# Mutating an antibody against ribosomal protein bS6m

The target is bS6m, a protein of the small mitochondrial ribosomal subunit, from Sordariomycetes fungi. The site spans strands and loops that mix hydrophobic and charged side chains.

Target sequence: MLYEIIGIARPGNIAEIKELVLTAGQLVLRNGGVIRDISNWGVFLLPSPISKHQVRHRRGHYFVMRYDAGVQAHAIVRDNLAIDPRILRSTGVKLGNGKLDNLSKFGKIPWRSLE

Starting antibody Fv: VH: QITLKESGPTLVKPTQTLTLTCTFSGFSLNTGPVFVSWIRQPPGKALEWLALIFLYMDYENNPSLKSRLTVTKDTSKNQVVLTMTNMDPVDTATYYCARLSRDMYAEYWGQGTLVTVSS VL: DIQMTQSPSSLSTSVGDRVTITCRASQGIDDYIAWYQQKPGKAPKLLIYEASTLQSGVASRFSGSGSGTDFTFTISSLQPEDVATYFCQQYLKVPFTFGQGTKLEIK

The two are predicted to dock like this:
Amino acid sequence: MLYEIIGIARPGNIAEIKELVLTAGQLVLRNGGVIRDISNWGVFLLPSPISKHQVRHRRGHYFVMRYDAGVQAHAIVRDNLAIDPRILRSTGVKLGNGKLDNLSKFGKIPWRSLE
Amino acid sequence: QITLKESGPTLVKPTQTLTLTCTFSGFSLNTGPVFVSWIRQPPGKALEWLALIFLYMDYENNPSLKSRLTVTKDTSKNQVVLTMTNMDPVDTATYYCARLSRDMYAEYWGQGTLVTVSS
Amino acid sequence: DIQMTQSPSSLSTSVGDRVTITCRASQGIDDYIAWYQQKPGKAPKLLIYEASTLQSGVASRFSGSGSGTDFTFTISSLQPEDVATYFCQQYLKVPFTFGQGTKLEIK
Repeated sequence: MLYEIIGIARPGNIAEIKELVLTAGQLVLRNGGVIRDISNWGVFLLPSPISKHQVRHRRGHYFVMRYDAGVQAHAIVRDNLAIDPRILRSTGVKLGNGKLDNLSKFGKIPWRSLE
Repeated sequence: QITLKESGPTLVKPTQTLTLTCTFSGFSLNTGPVFVSWIRQPPGKALEWLALIFLYMDYENNPSLKSRLTVTKDTSKNQVVLTMTNMDPVDTATYYCARLSRDMYAEYWGQGTLVTVSS
Repeated sequence: DIQMTQSPSSLSTSVGDRVTITCRASQGIDDYIAWYQQKPGKAPKLLIYEASTLQSGVASRFSGSGSGTDFTFTISSLQPEDVATYFCQQYLKVPFTFGQGTKLEIK
């Protein structure tokens, strides 16, 4: 099944975002899934601040992962992100009829500081 | 060139439901995170923020109007739609849609459409 | 909700004069304030964001300052094309709120 996870991470450290995405991607692969797309959407002011671990965050770093996985593999990835202290919020959805032609094209991830 | 245009009825009767459409050019609702707001301005009065929608998450409504407002999107038509129930003469205003920056200030505005609520 | 109180409500002055408009927030908003210009029959146009950052394409005679609760918008030398209503807006958190506006006219 094709899934999408939208994550909002605490901002300010691109290395943390890369580690979050790499770890989540490895969980997808380790559980028999396939990565379709990873997108870095960058930092936005949050419409309402999010408090986590006694810190009030006014900004969040948005990223998206799209992948094929079984229901259990998706749940493992979603639950792993939900407990991560670097994640302010995450939302997982099952996409359409699972056809990629209706969603987006595969492409390279435009991470300015991937290196 | 980024542009927005509001469309819909210019006259509605009290108790009717208003439906307004914002159509976008120069960017796509599908290509990334875009925040869109609806804002209104009664004649000669201050601007009032109505609602905020983000493509991939829940939208936010002004609490004073929350039960009356629904905001939806149609990404295939590059449109955002405002629905406002139980219209009253005090809702007479020019209605704007706006694209917000990453920091939530209104960077691009539509030209606005005047909606008159009258018997 | 955060109230934005703007003054004066109207102002009439001469070309070349310095114009000052103030805006006060009912609670601290750091620098999350924007200023808009609205000409009659037109949509608002963004002039300044982050209290003092000039939007691209906006004339350098426009400026803003302030932090926390007290903010100032300035036109260093008024031009005829600056006749408009000016609004402040907080964008720290929803509901986003606007000042009631300052109508600027030329004598």

Every structure and change in binding here is computed, not measured. Antibody residues carry HC (heavy chain) or LC (light chain) and are numbered sequentially along each chain; unprefixed residues are the target's. Each step mutates the template, the best design so far.

## Step 1: HC R102→H

Say we engineer in HC R102→H. Gain, loss, or no real change in binding?

Prediction: Loss.

In CDR-H3, the arginine rests on F44 and hydrogen-bonds to the W41 backbone, while its own backbone pairs with that of L45. Histidine cannot be placed reliably, so which contacts survive is unclear.

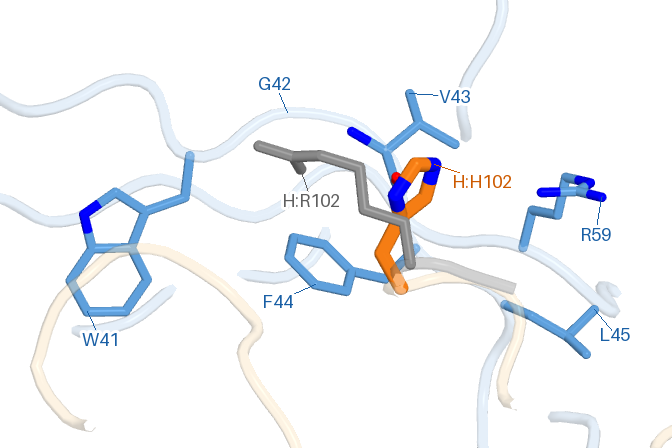
HC R102→H near W41, F44 and L45, with the old side chain gray, the new orange and target residues blue. In every panel, a dashed line is a polar contact in that particular model; only those that persist from model to model count as bonds in the text.

## Step 2: HC L55→G

Does HC L55→G cost us any binding?

Prediction: No, it gains a great deal.

This CDR-H2 leucine has no steady contact, and glycine only grazes E4, I6 and W41. But the pose shifts: the HC Y56 backbone bonds to E4, HC E60 meets P47, and LC K93 meets S48. Glycine's small size and backbone freedom may let the loop settle. This becomes the template.

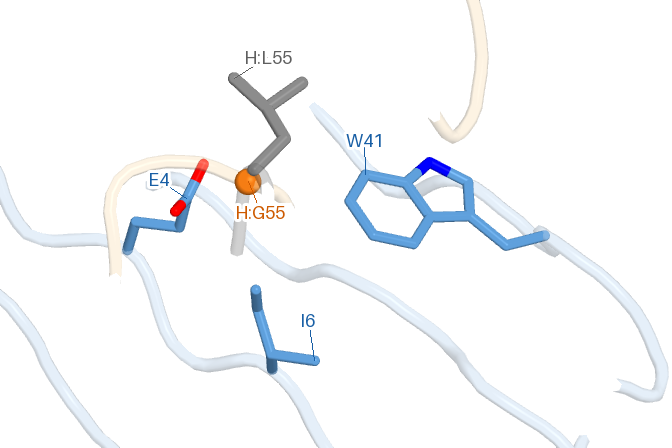
HC L55→G near E4, I6 and W41.

## Step 3: HC P33→V/HC E60→M

How would HC P33→V/HC E60→M fare against the template?

Prediction: Likely worse.

Valine keeps proline's CDR-H1 contacts with W41 and F44. In CDR-H2, methionine still touches P47 but gives up glutamate's salt bridge to R89. That is a plausible cause, though neither mutation is isolated.

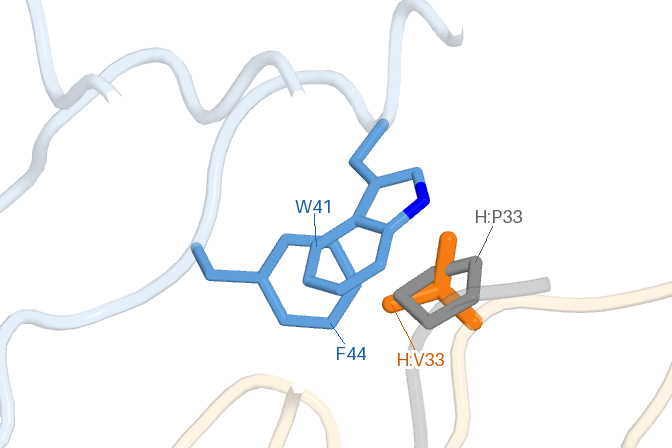
HC P33→V beside W41 and F44.

## Step 4: HC F54→S

Does HC F54→S favour binding or disfavour it?

Prediction: Strongly disfavours it.

The CDR-H2 phenylalanine lies against I6, W41 and Y62. Serine's placement is uncertain, but it is probably too small and polar to cover this hydrophobic patch.

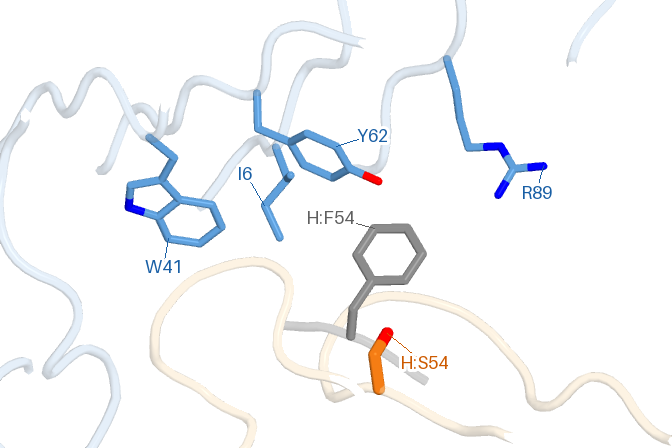
HC F54→S with I6, W41 and Y62.

## Step 5: HC P33→R

How does HC P33→R alter the interaction?

Prediction: It is diminished.

Arginine keeps W41 but trades F44 for L114, and HC E60 leaves P47. A long, charged chain seems to suit this aromatic surface less than compact proline.

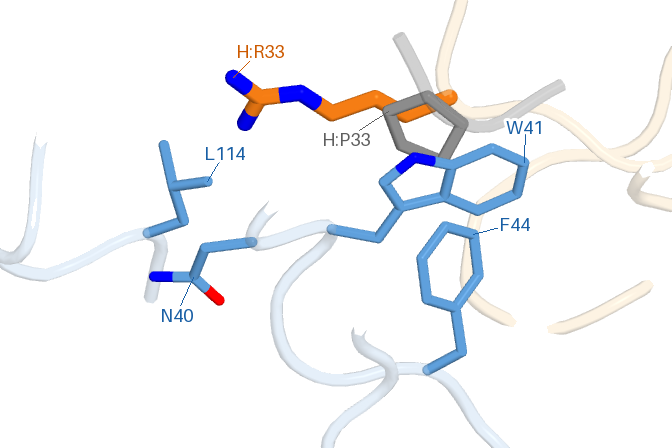
HC P33→R with W41, F44 and L114.

## Step 6: HC R102→L

Is HC R102→L favourable or unfavourable for binding?

Prediction: Unfavourable.

Leucine preserves the F44 contact but drops the hydrogen bonds that arginine makes in this template, to the V43 and L45 backbones. Packing alone is apparently not enough.

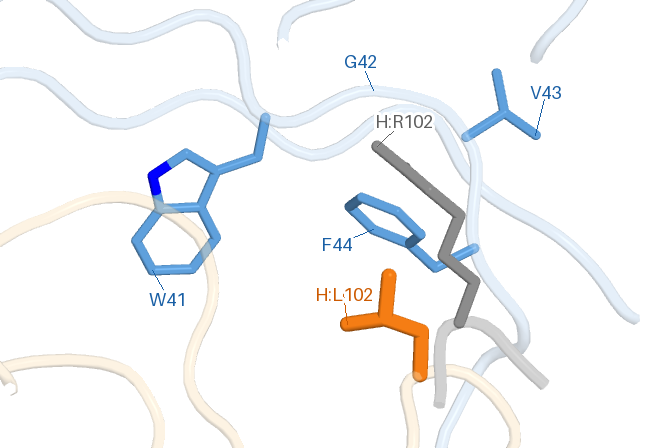
HC R102→L near V43 and F44.

## Step 7: HC M57→G

Say we introduce HC M57→G. Does binding rise, fall or hold?

Prediction: It falls.

This CDR-H2 methionine only brushes E4 and V93. Glycine has no steady contact, and HC E60 loses P47. Extra flexibility here may unsettle the loop.

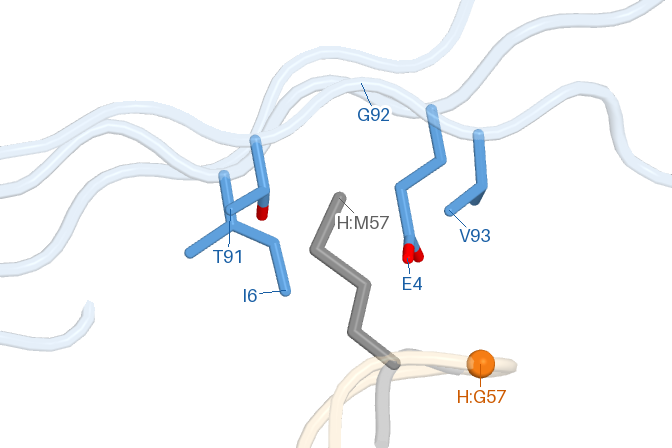
HC M57→G near E4 and V93.

## Step 8: LC L92→Y

Does LC L92→Y cost us anything in binding?

Prediction: No, it gains binding.

In CDR-L3, leucine touches only R58. Tyrosine keeps that contact, reaches P49, and hydrogen-bonds to R56 and, through its backbone, R58. A ring with a polar tip seems well matched to proline and arginines. The heavy chain adds contacts with I6, F44 and P47, although HC E60 leaves P47. The mutation is carried forward.

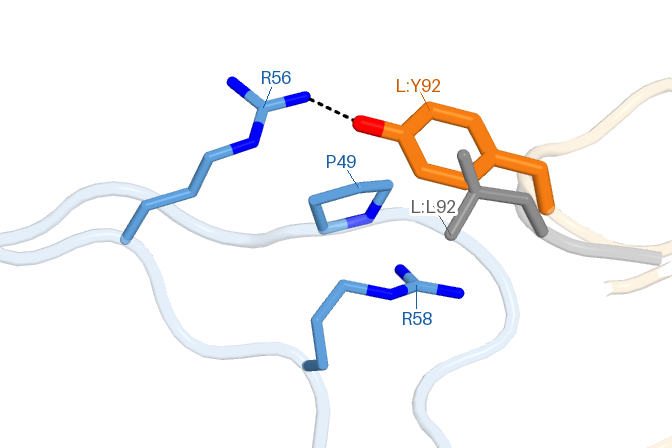
LC L92→Y with P49, R56 and R58.

## Step 9: HC F35→L/HC F54→I

How would a binder carrying HC F35→L/HC F54→I compare with the template?

Prediction: Likely better.

Leucine in CDR-H1 keeps F44 but releases P47 and Y62; isoleucine keeps W41 but releases F44 and Y62. HC R102 loses its V43 bond, while HC Y59 and HC E60 gain P47. Smaller hydrophobic residues may let their neighbours approach, though neither mutation can take the credit alone. Both join the template.

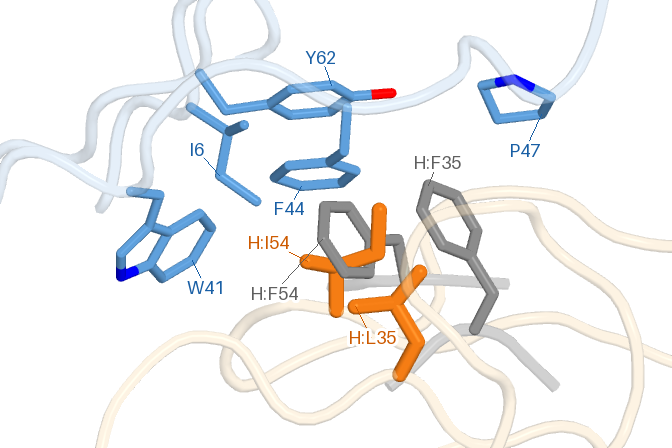
HC F35→L/HC F54→I with W41, F44, P47 and Y62.

## Step 10: HC R102→N/LC Y32→F

Does HC R102→N/LC Y32→F favour binding or disfavour it?

Prediction: Neither, it seems.

Asparagine loses the bond to W41 but retains F44 and the backbone pairing with L45. Phenylalanine in CDR-L1 keeps tyrosine's contacts with L45 and R58. Since leucine lost the L45 pairing in step 6, that bond may matter more than charge. The template stays.

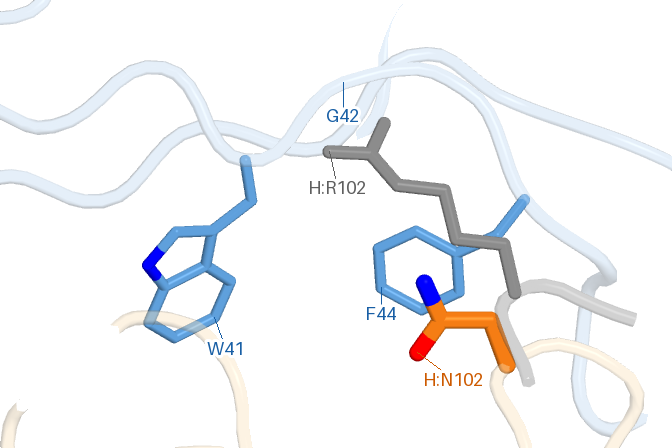
HC R102→N near W41, G42 and F44.

## Step 11: HC E60→N

What does HC E60→N do to the interaction?

Prediction: It is greatly diminished.

Neutral asparagine still touches P47 but cannot form the R89 salt bridge. The pose shifts, HC Y56 loses its E4 bond and R66 contact, and HC Y59 leaves I6. The charge pair probably anchors CDR-H2.

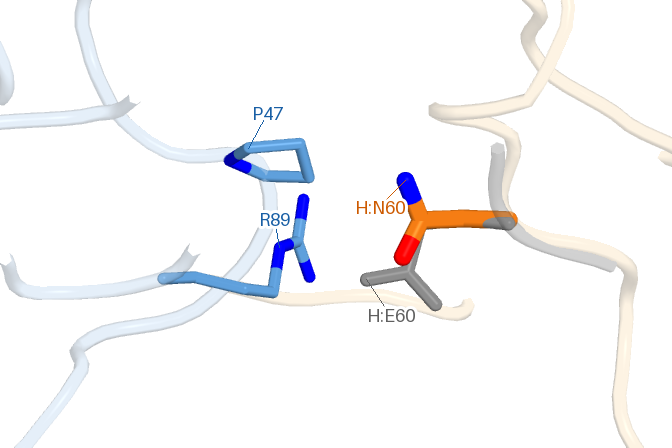
HC E60→N with P47 and R89.

## Step 12: HC Y56→N/HC E60→D

Is HC Y56→N/HC E60→D favourable or unfavourable for binding?

Prediction: Unfavourable.

Asparagine in CDR-H2 adds hydrogen bonds to E4 and the S104 backbone and touches L103, but abandons tyrosine's contacts with R66 and L95. Aspartate keeps the R89 bridge and loses P47. The new bonds apparently do not repay the pair's lost packing.

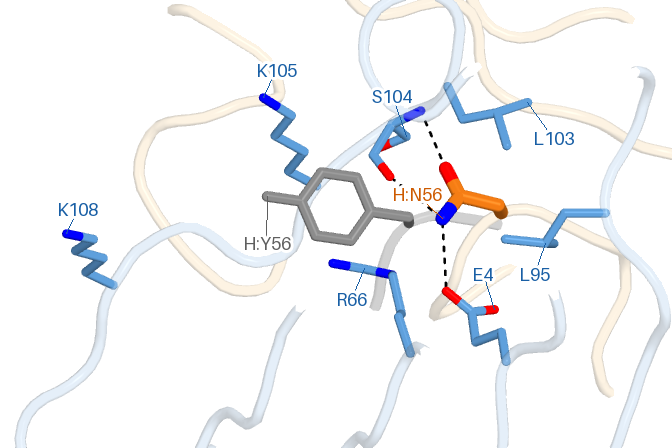
HC Y56→N with E4, R66, L95 and S104.

## Step 13: HC Y56→W/LC D30→E

Say we build in HC Y56→W/LC D30→E. Gain, loss, or no real change?

Prediction: Loss.

Tryptophan keeps R66, L95 and the backbone bond to E4, but no longer packs against E4. In CDR-L1, glutamate forms a salt bridge to R56 where aspartate had no steady contact. Losses elsewhere may outweigh it: HC Y59 and HC E60 leave P47, and HC M104 leaves F44.

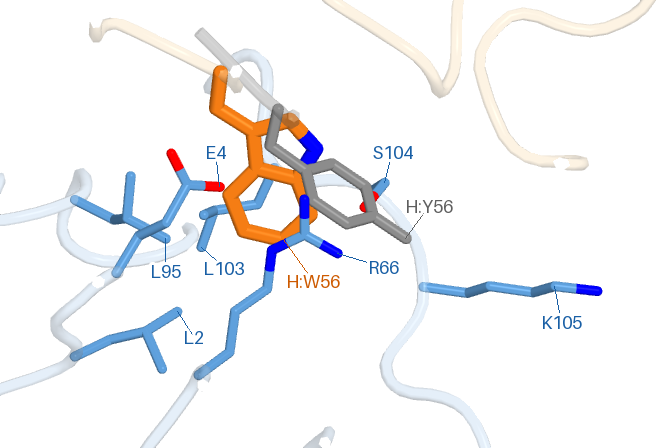
HC Y56→W with E4, R66 and L95.

## Step 14: HC M57→N

Does HC M57→N cost any binding?

Prediction: Yes, binding weakens.

Methionine now sits against V93. Asparagine merely skims V93 and K94, and HC M104 loses F44. A longer, nonpolar chain seems the better partner for valine.

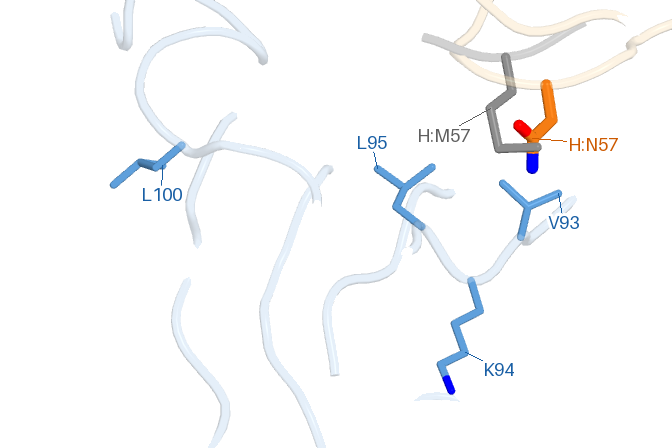
HC M57→N near V93 and K94.

## Step 15: HC P33→M/LC Y92→V

Were the binder to carry HC P33→M/LC Y92→V, how would it fare?

Prediction: Likely far worse than the template.

Methionine adds F44 and Y62 to proline's W41 contact. Valine loses the bonds to R56 and R58 and only grazes the surface. The pose shifts: HC D58 gains I6 and LC D30 bridges to R58, but HC Y59 leaves I6 and P47, and HC M104 leaves F44. Removing tyrosine probably hurts, though either mutation could contribute.

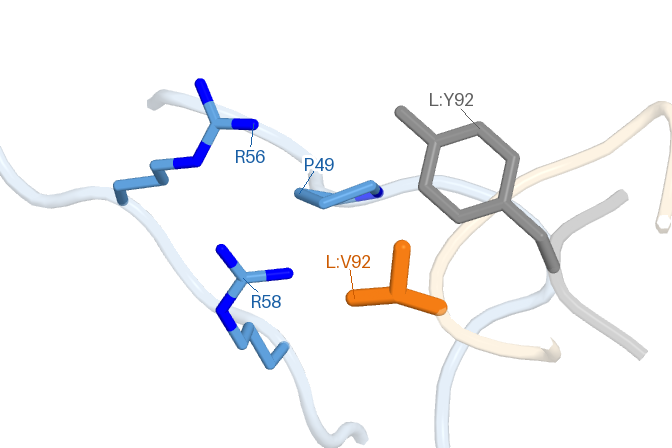
LC Y92→V with P49, R56 and R58.

## The resulting design

The best design comes from step 9 and carries HC F35→L/HC F54→I/HC L55→G/LC L92→Y. It is predicted to bind far better than the start, with a confidently modelled interface.

Its sequence: VH: QITLKESGPTLVKPTQTLTLTCTFSGFSLNTGPVLVSWIRQPPGKALEWLALIIGYMDYENNPSLKSRLTVTKDTSKNQVVLTMTNMDPVDTATYYCARLSRDMYAEYWGQGTLVTVSS VL: DIQMTQSPSSLSTSVGDRVTITCRASQGIDDYIAWYQQKPGKAPKLLIYEASTLQSGVASRFSGSGSGTDFTFTISSLQPEDVATYFCQQYYKVPFTFGQGTKLEIK

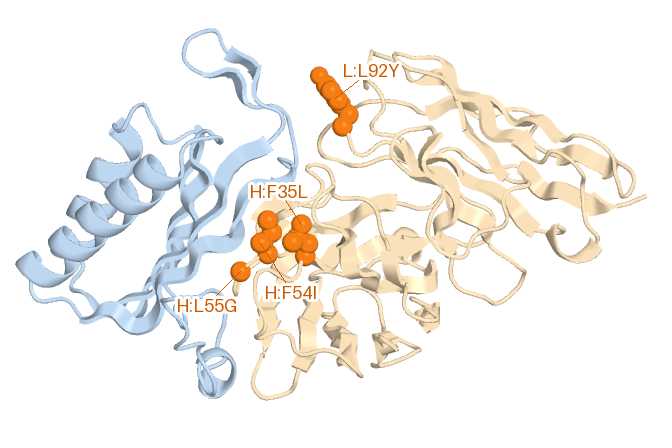
The whole complex, with target pale blue, binder pale orange and mutated side chains as orange spheres.

## What bS6m wants from a binder

The predictions favour hydrophobic cover over W41, F44 and P47, with proline at HC 33 and leucine and isoleucine together at HC 35 and HC 54. In CDR-H2 they favour glycine at HC 55, tyrosine at HC 56 against E4, R66 and L95, methionine at HC 57 against V93, and glutamate at HC 60 paired with R89. Tyrosine suits LC 92 beside P49, R56 and R58, and HC 102 appears to need a residue that preserves the backbone pairing with L45.

They argue against a small polar residue at HC 54, a neutral one at HC 60, arginine at HC 33, histidine or leucine at HC 102, and shortening HC 57. Added polar contacts are no guarantee of improvement when existing packing is lost.